# Side-chain swaps in a minibinder against PtsN

A methionine on a loop, with arginines and helical leucines nearby, marked the binding site on the PTS IIA-like nitrogen-regulatory protein PtsN from Pseudomonadota. A 73-residue minibinder faced it with two helices. All structures and binding effects here were computed, not observed.

Target: MTLEQLIGPEALAPALRASSKKQLLQELAARAADRFNLDAREVFEALMDRERLGPTAMGRGVAIPHARLKAAPRIMGYFARLEKGVDFDAADGAPVDLVFLLLAPEDAGADHLRALARVSRLLRDEGRCAKLRSTQDANALYAILVETLTTDAA

Starting binder: SNLTPEQRIDAVAEGNAVLDDLVERLRRVGAEREVEALARGFRKLAKKDLGGLRRYLASGERATAEIERRARQ

In silico complex, binder last:
């Protein structure tokens, strides 16, 4: 699964504003629902229900909020760069400013795990995260996200 | 044990995916109490002991399989 298959060039928010975890998930749900022609309330409720089970913050300012949705036709990603970090209950206490939303069909099975692993590998790279934090240009952000790195090949 | 920052991100991502699978399976057989217990342990270990999270989820997998087996009887 390539990152281009997971996220399209228009599924980005280069300068998102939110003041809390709940507001962030609500805003992400609205934007993803608009982009993917889904019901924003259903997306938001699914994200909140999933987050309630355990925080999806990964550390170093990165979170991968995710949920399964019956209406989702395939696994789909939406990326947001936040203007200001938001408390996301990360284990390292770091506020989150890089968010990769994943929505998956209820029957995604192992593809769900593979998508999470792929995005995790992408965003564990300190160099890539520094580049993502250095620009608010949507085209530049997409290019940085899909850039193949040696660590990605491994 | 001590994980590198990269290993911590991988552990959380893997753990979330396993948690998702186990919760889905438990809900299919109506085991909501077990979902709550599993999630509670996940939240605790994800914050305090990522090294132990993998073992916890492996134990959760075995418990989930046992519950599924009993539900078929």
């Amino acid at each position: 699964m390539t990152l281009e298959q997971l996220i399209g060039p228009e599924a980005l928010a280069p300068a998102l504003r939110a003041s809390s975890k709940k507001q962030l998930l609500q805003e992400l749900a609205a934007r993803a629902a608009d982009r993917f022609n889904l019901d924003a309330r259903e997306v938001f409720e699914a994200l909140m229900d999933r987050e309630r089970l355990g925080p999806t913050a990964m550390g170093r300012g990165v979170a991968i909020p995710h949920a399964r949705l019956k209406a989702a036709p395939r696994i789909m990603g939406y990326f947001a760069r936040l203007e200001k970090g938001v408390d996301f209950d990360a284990a390292d206490g770091a506020p989150v400013d890089l968010v990769f939303l994943l929505l998956a069909p209820e029957d995604a099975g192992a593809d769900h795990l593979r998508a999470l692993a792929r995005v995790s590998r992408l965003l564990r790279d300190e160099g890539r995260c520094a580049k993502l934090r250095s620009t608010q240009d949507a085209n530049a952000l997409y290019a940085i996200l899909v850039e193949t790195l040696t660590t990605d090949a491994a | 044990s001590n994980l590198t920052p990269e290993q911590r991100i991988d552990a959380v991502a893997e753990g979330n995916a396993v948690l998702d699978d186990l919760v889905e399976r438990l809900r299919r057989v109506g085991a909501e109490r077990e979902v709550e217990a599993l999630a509670r342990g996940f939240r605790k270990l994800a914050k305090k002991d990522l090294g132990g999270l993998r073992r916890y989820l492996a134990s959760g997998e075995r418990a989930t399989a046992e519950i599924e087996r009993r539900a078929r009887q």

Each mutant was made from, and compared with, the best design up to that point, called the reference.

## Asp20→Leu

When Asp20→Leu was modeled, the complex was destabilized. On binder helix 1, Asp20 had formed a salt bridge with target Arg50 and hydrogen bonds with His66 and His112. Leucine lay against target His66, His112 and Leu113, but nonpolar contact apparently could not replace that polar network.

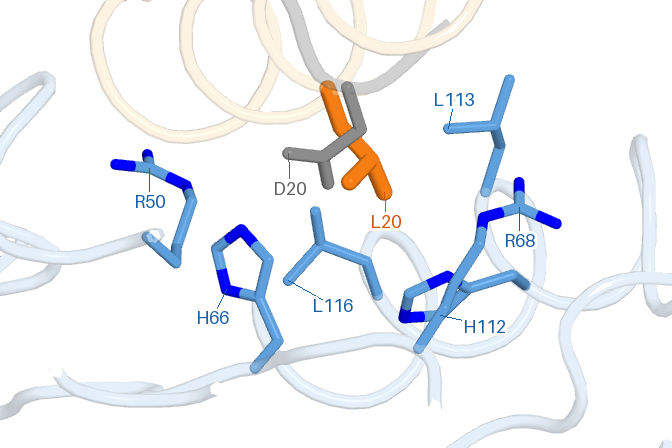
Asp20→Leu, with the old side chain gray, the new one orange, and target residues including Arg50, His66 and His112 blue. Here and below, any dashes link polar atoms that lie close in one sampled model; some don't hold up in repeat predictions, and the text doesn't count them.

## Glu6→Asn/Leu19→Lys

Relative to the reference, Glu6→Asn/Leu19→Lys was predicted to bind far worse. On helix 1, Glu6 had rested against target Arg124, while Leu19 had grazed target Arg50 and Leu53. A lysine near Arg50 might have been repelled, but the mutant could not be placed reliably, so the cause remained unknown.

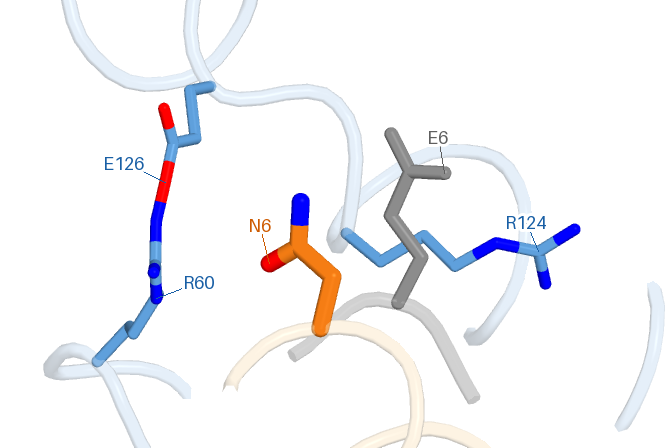
Glu6→Asn with target Arg60, Arg124 and Glu126.

## Asn16→Leu/Leu19→Tyr/Arg43→Lys

The binder was changed by Asn16→Leu/Leu19→Tyr/Arg43→Lys, and a large predicted impairment followed. Leu16 could not make asparagine's hydrogen bond to target Arg50. On helix 2, Arg43 had bonded to the target backbone at Arg52 and Leu53; lysine, with fewer donor groups, kept only the Arg52 bond. Tyr19 gained a bond to the Leu53 backbone, evidently too little to rescue the combination.

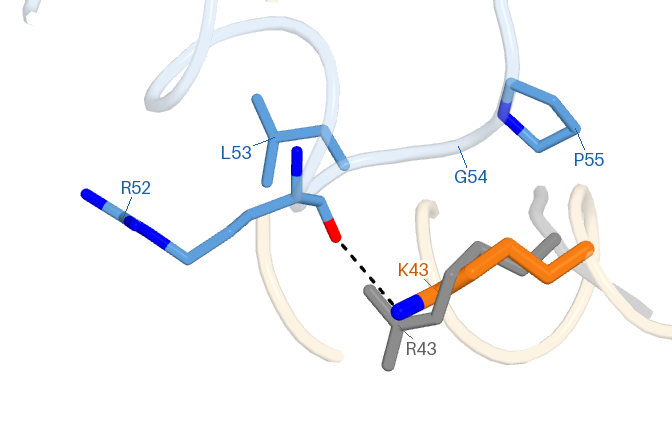
Arg43→Lys with target Arg52, Leu53 and Gly54.

## Ala17→Gln/Glu24→Asp

The Ala17→Gln/Glu24→Asp mutant performed better in the predictions and became the reference. On helix 1, Gln17 met target Ala117, where alanine had met Leu113. The shorter Asp24 kept the salt bridge to target Arg68 and also nestled against it. Either swap could have supplied the gain, which came although binder Asp20 let go of target His112.

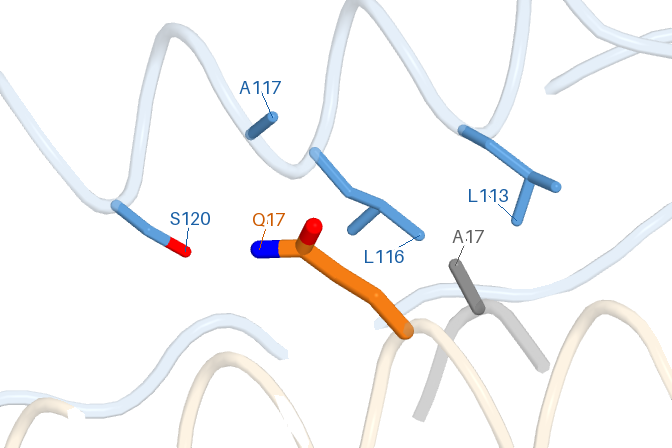
Ala17→Gln with target Leu113, Leu116 and Ala117.

## Gln17→Ile

Modeling Gln17→Ile stabilized the complex, and the swap was carried forward. Isoleucine retained contact with target Ala117 and added Leu116, while binder Ala13 settled against target Met58. A branched hydrocarbon probably suited this nonpolar stretch of target helix better than an amide did.

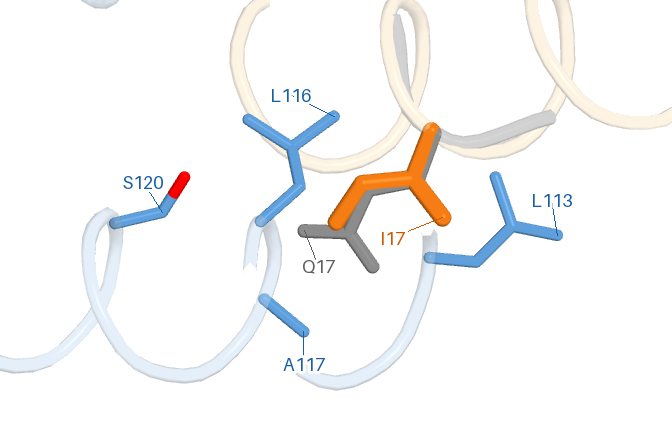
Gln17→Ile with target Leu113, Leu116 and Ala117.

## Asp10→Glu/Ile17→Ala

Compared with the reference, Asp10→Glu/Ile17→Ala was expected to bind much worse. Glu10 preserved the salt bridge to target Arg124. Ala17 lost target Leu116 and Ala117 and only brushed Leu113, and binder Ala13 left target Met58. Lost nonpolar packing seemed the likelier explanation, though the swaps were not tested separately.

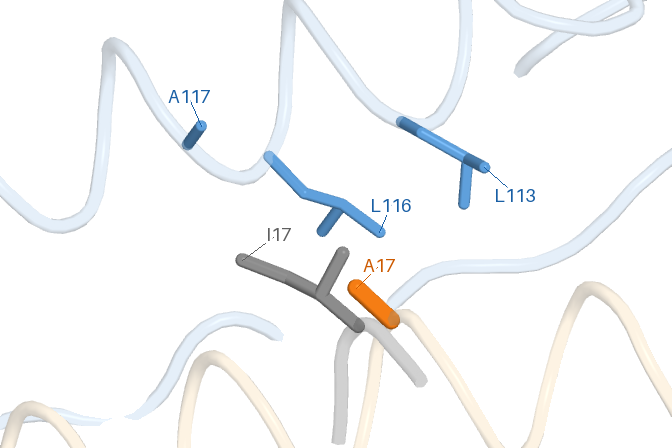
Ile17→Ala with target Leu113, Leu116 and Ala117.

## Leu19→Ser/Arg27→Tyr/Phe42→Val

After Leu19→Ser/Arg27→Tyr/Phe42→Val, computed binding fell sharply. Binder positions 19 and 27 had made only glancing contact, whereas Phe42 on helix 2 had covered target Gly54. Valine did not, and binder Arg43 lost its bond to the target's Leu53 backbone. Glycine's exposed backbone may have suited a broad ring, but any of the swaps could have contributed.

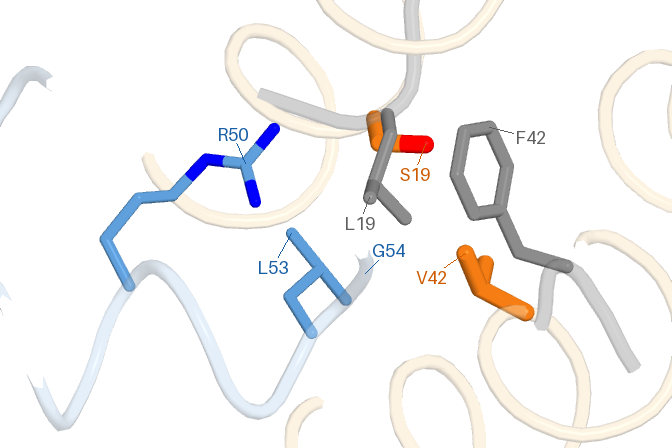
Phe42→Val and Leu19→Ser with target Arg50, Leu53 and Gly54.

## Val23→Arg/Arg43→Tyr

Against the target, the modeled Val23→Arg/Arg43→Tyr mutant performed far worse than the reference. Arg23 stayed against target Leu53 and added a salt bridge and backbone hydrogen bond with Asp49. Tyr43 bonded to target Arg50 but gave up the backbone bonds to Arg52 and Leu53, and binder Phe42 came off target Gly54. The new polar contacts apparently did not offset the losses.

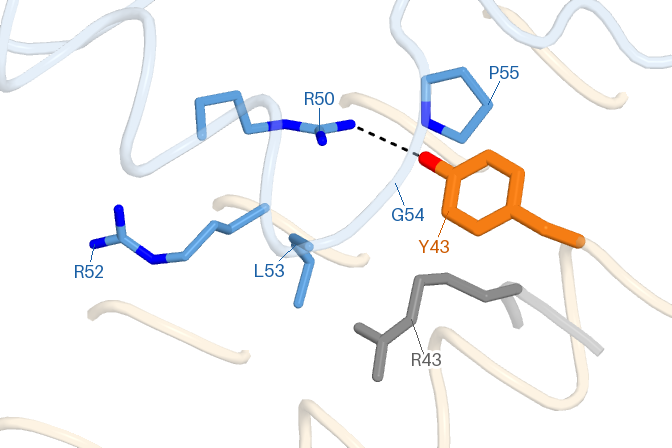
Arg43→Tyr with target Arg50, Arg52, Leu53 and Gly54.

## Arg8→Lys/Ile9→Phe/Ala46→Leu

When Arg8→Lys/Ile9→Phe/Ala46→Leu was modeled, the complex was stabilized, and this mutant became the reference. On helix 1, Ile9 had touched target Met58 and Arg60; phenylalanine also reached Gly59, Val62, Leu123 and Arg124, spanning loop and helix. On helix 2, Ala46 had skimmed target Ala91, whereas leucine sat against Pro55. Position 8 had no lasting contact either way. Fuller nonpolar packing plausibly helped, though no swap was isolated.

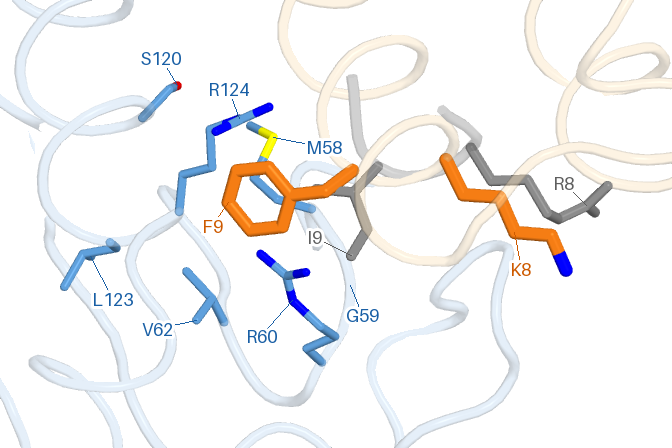
Ile9→Phe and Arg8→Lys with target Met58, Arg60, Val62 and Leu123.

## Val12→Glu/Asp20→Ile/Ala39→Ile

Relative to the reference, Val12→Glu/Asp20→Ile/Ala39→Ile had far weaker predicted binding. The charged Glu12 lost valine's contact with target Met58. Ile20 leaned on target Arg68, without the bonds to Arg50 and His66. On helix 2, Ile39 lost alanine's contact with target Leu53, which binder Val23 also left. Polar and nonpolar contacts went together, so no single cause stood out.

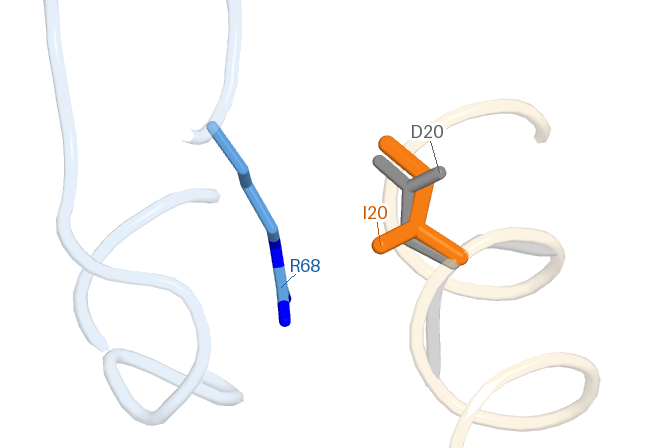
Asp20→Ile with target Arg68, the old binder laid onto the new pose.

## Glu6→Gly

The binder was changed by Glu6→Gly, with essentially no net effect on computed binding, and the reference stayed. The salt bridge to target Arg124 disappeared, as did binder Phe9's contact with target Arg60. That bridge may have been dispensable because binder Asp10 also paired with Arg124.

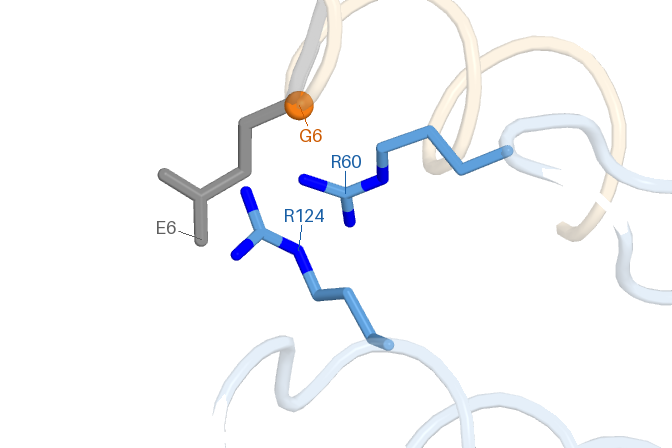
Glu6→Gly with target Arg60 and Arg124.

## Glu6→Pro

The Glu6→Pro mutant was predicted to perform on par with the reference and was not kept. Proline also gave up the salt bridge, only grazing target Arg60 and Arg124. It was probably tolerated because it sat near the start of helix 1, where no backbone NH is needed for helical bonding.

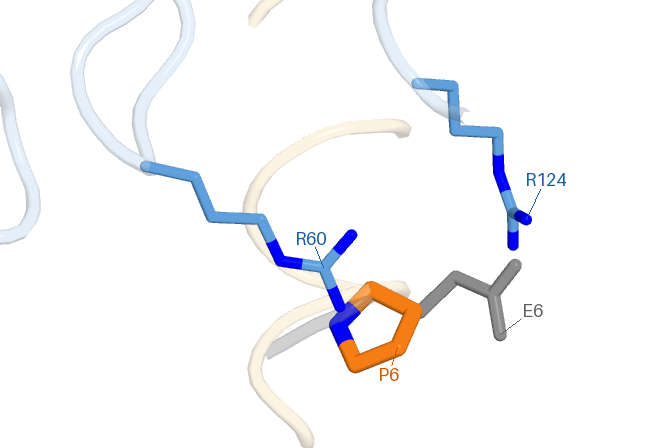
Glu6→Pro with target Arg60 and Arg124.

## Asp24→Leu

With Asp24→Leu modeled, the complex was largely unaffected, and Asp24 stayed. The salt bridge to target Arg68 gave way to a faint touch. Ion pairs open to water often contribute little, which may have applied here.

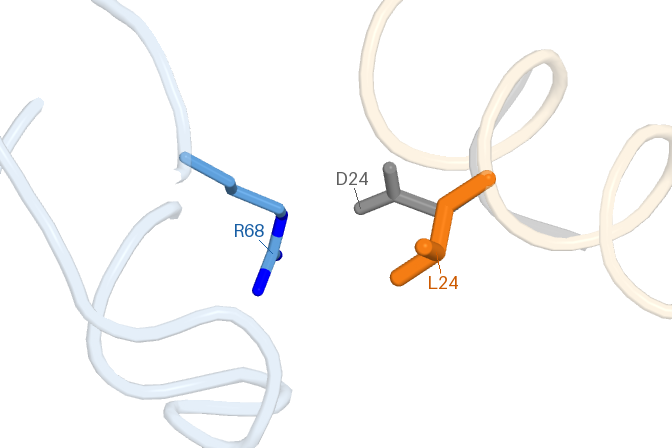
Asp24→Leu with target Arg68.

## Phe9→Trp/Asp10→Glu/Asp24→Glu

Phe9→Trp/Asp10→Glu/Asp24→Glu was expected to bind about as well as the reference, which was retained. Tryptophan covered much the same surface as phenylalanine and added hydrogen bonding to target Ser120, while binder Asn16 slipped off target Met58. The longer acids kept their salt bridges to target Arg124 and Arg68. The site appeared to accept either aromatic ring.

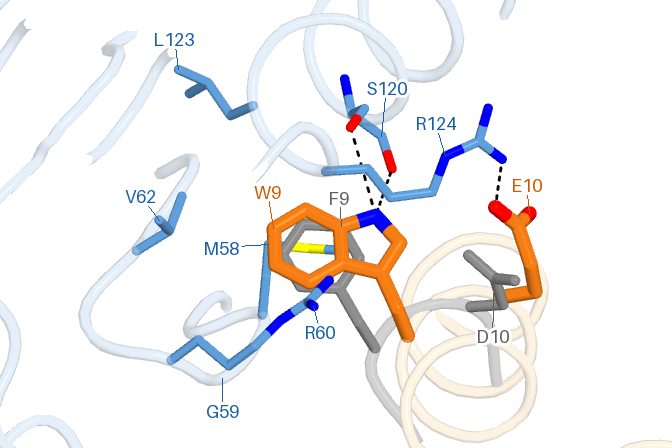
Phe9→Trp and Asp10→Glu with target Met58, Ser120 and Arg124.

## Gln7→Glu

Gln7→Glu brought no appreciable change in predicted binding and was not carried forward. Neither side chain at this helix 1 position engaged the target consistently, so the added charge presumably had no partner.

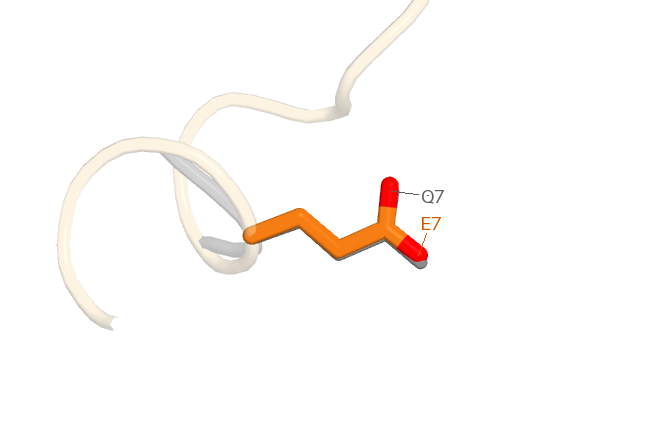
Gln7→Glu, with no target residue close enough to draw.

## Phe9→Lys/Asn16→Met/Arg43→Phe

In the model, Phe9→Lys/Asn16→Met/Arg43→Phe performed far worse than the reference. Lys9 found a salt bridge with target Glu126, but abandoned most of the ring's packing and put a positive charge near target Arg60. Met16 lost the hydrogen bond to target Arg50, and Phe43 could not bond to the target's Arg52 and Leu53 backbone. Each loss could have mattered.

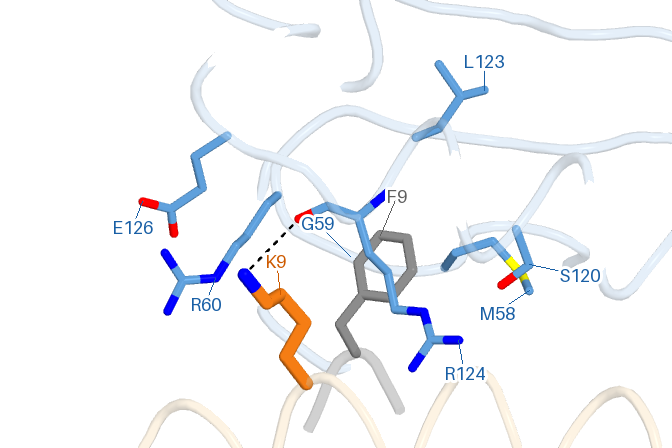
Phe9→Lys with target Met58, Arg60, Arg124 and Glu126.

## Glu6→Gln/Phe42→Trp

When Glu6→Gln/Phe42→Trp was modeled, the complex was about as stable as before, and the reference stood. Gln6 lay against target Arg124 without the salt bridge. Trp42 touched target Gly54 more lightly than phenylalanine had, while binder Leu50 reached target Ala91. Close contact with Gly54 therefore seemed not to be essential.

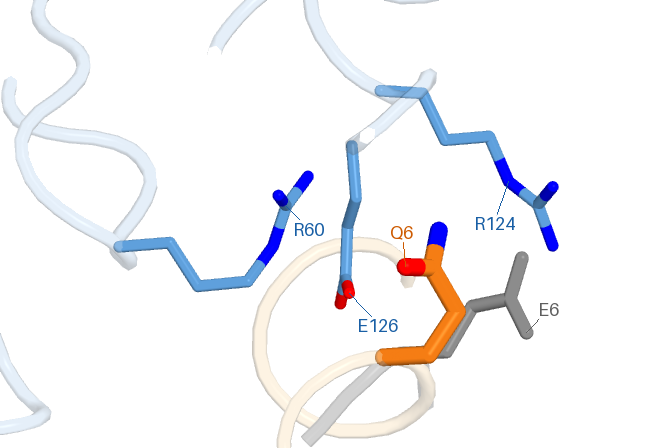
Glu6→Gln with target Arg60, Arg124 and Glu126.

## The best design and what the predictions favored

The best design carried Arg8→Lys/Ile9→Phe/Ala17→Ile/Glu24→Asp/Ala46→Leu. Its predicted binding was far better than the starting binder's, and its interface was modeled with confidence.

Final binder: SNLTPEQKFDAVAEGNIVLDDLVDRLRRVGAEREVEALARGFRKLLKKDLGGLRRYLASGERATAEIERRARQ

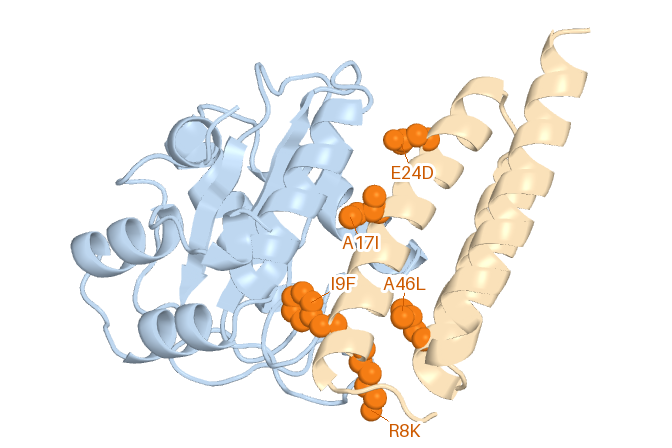
The whole final complex, with the target pale blue, the binder pale orange and side chains that differ from the start as orange spheres.

On binder helix 1, the predictions favored an aromatic ring at position 9, between the target's Met58 loop and Leu123; isoleucine at 17, against target Leu116 and Ala117; and aspartate at 20, paired with target Arg50 and His66. Single swaps supported the choices at 17 and 20. Support for the ring came from combined swaps, as did that for binder Val12 on target Met58, binder Asn16 bonded to target Arg50, and binder Val23 on target Leu53.

On helix 2, again from combined swaps, they favored a small residue at 39, a large aromatic at 42, arginine at 43 to bond with the target's Arg52 and Leu53 backbone, and leucine at 46 against target Pro55.

Binder positions 6, 7 and 24 tolerated the single swaps tried. The changes to avoid were a nonpolar residue at 20 and, less certainly, shrinking 17 or 42, placing charge at 9 or 12, and replacing Leu19 or Arg43. New salt bridges did not rescue predicted binding when established packing and backbone hydrogen bonds were lost.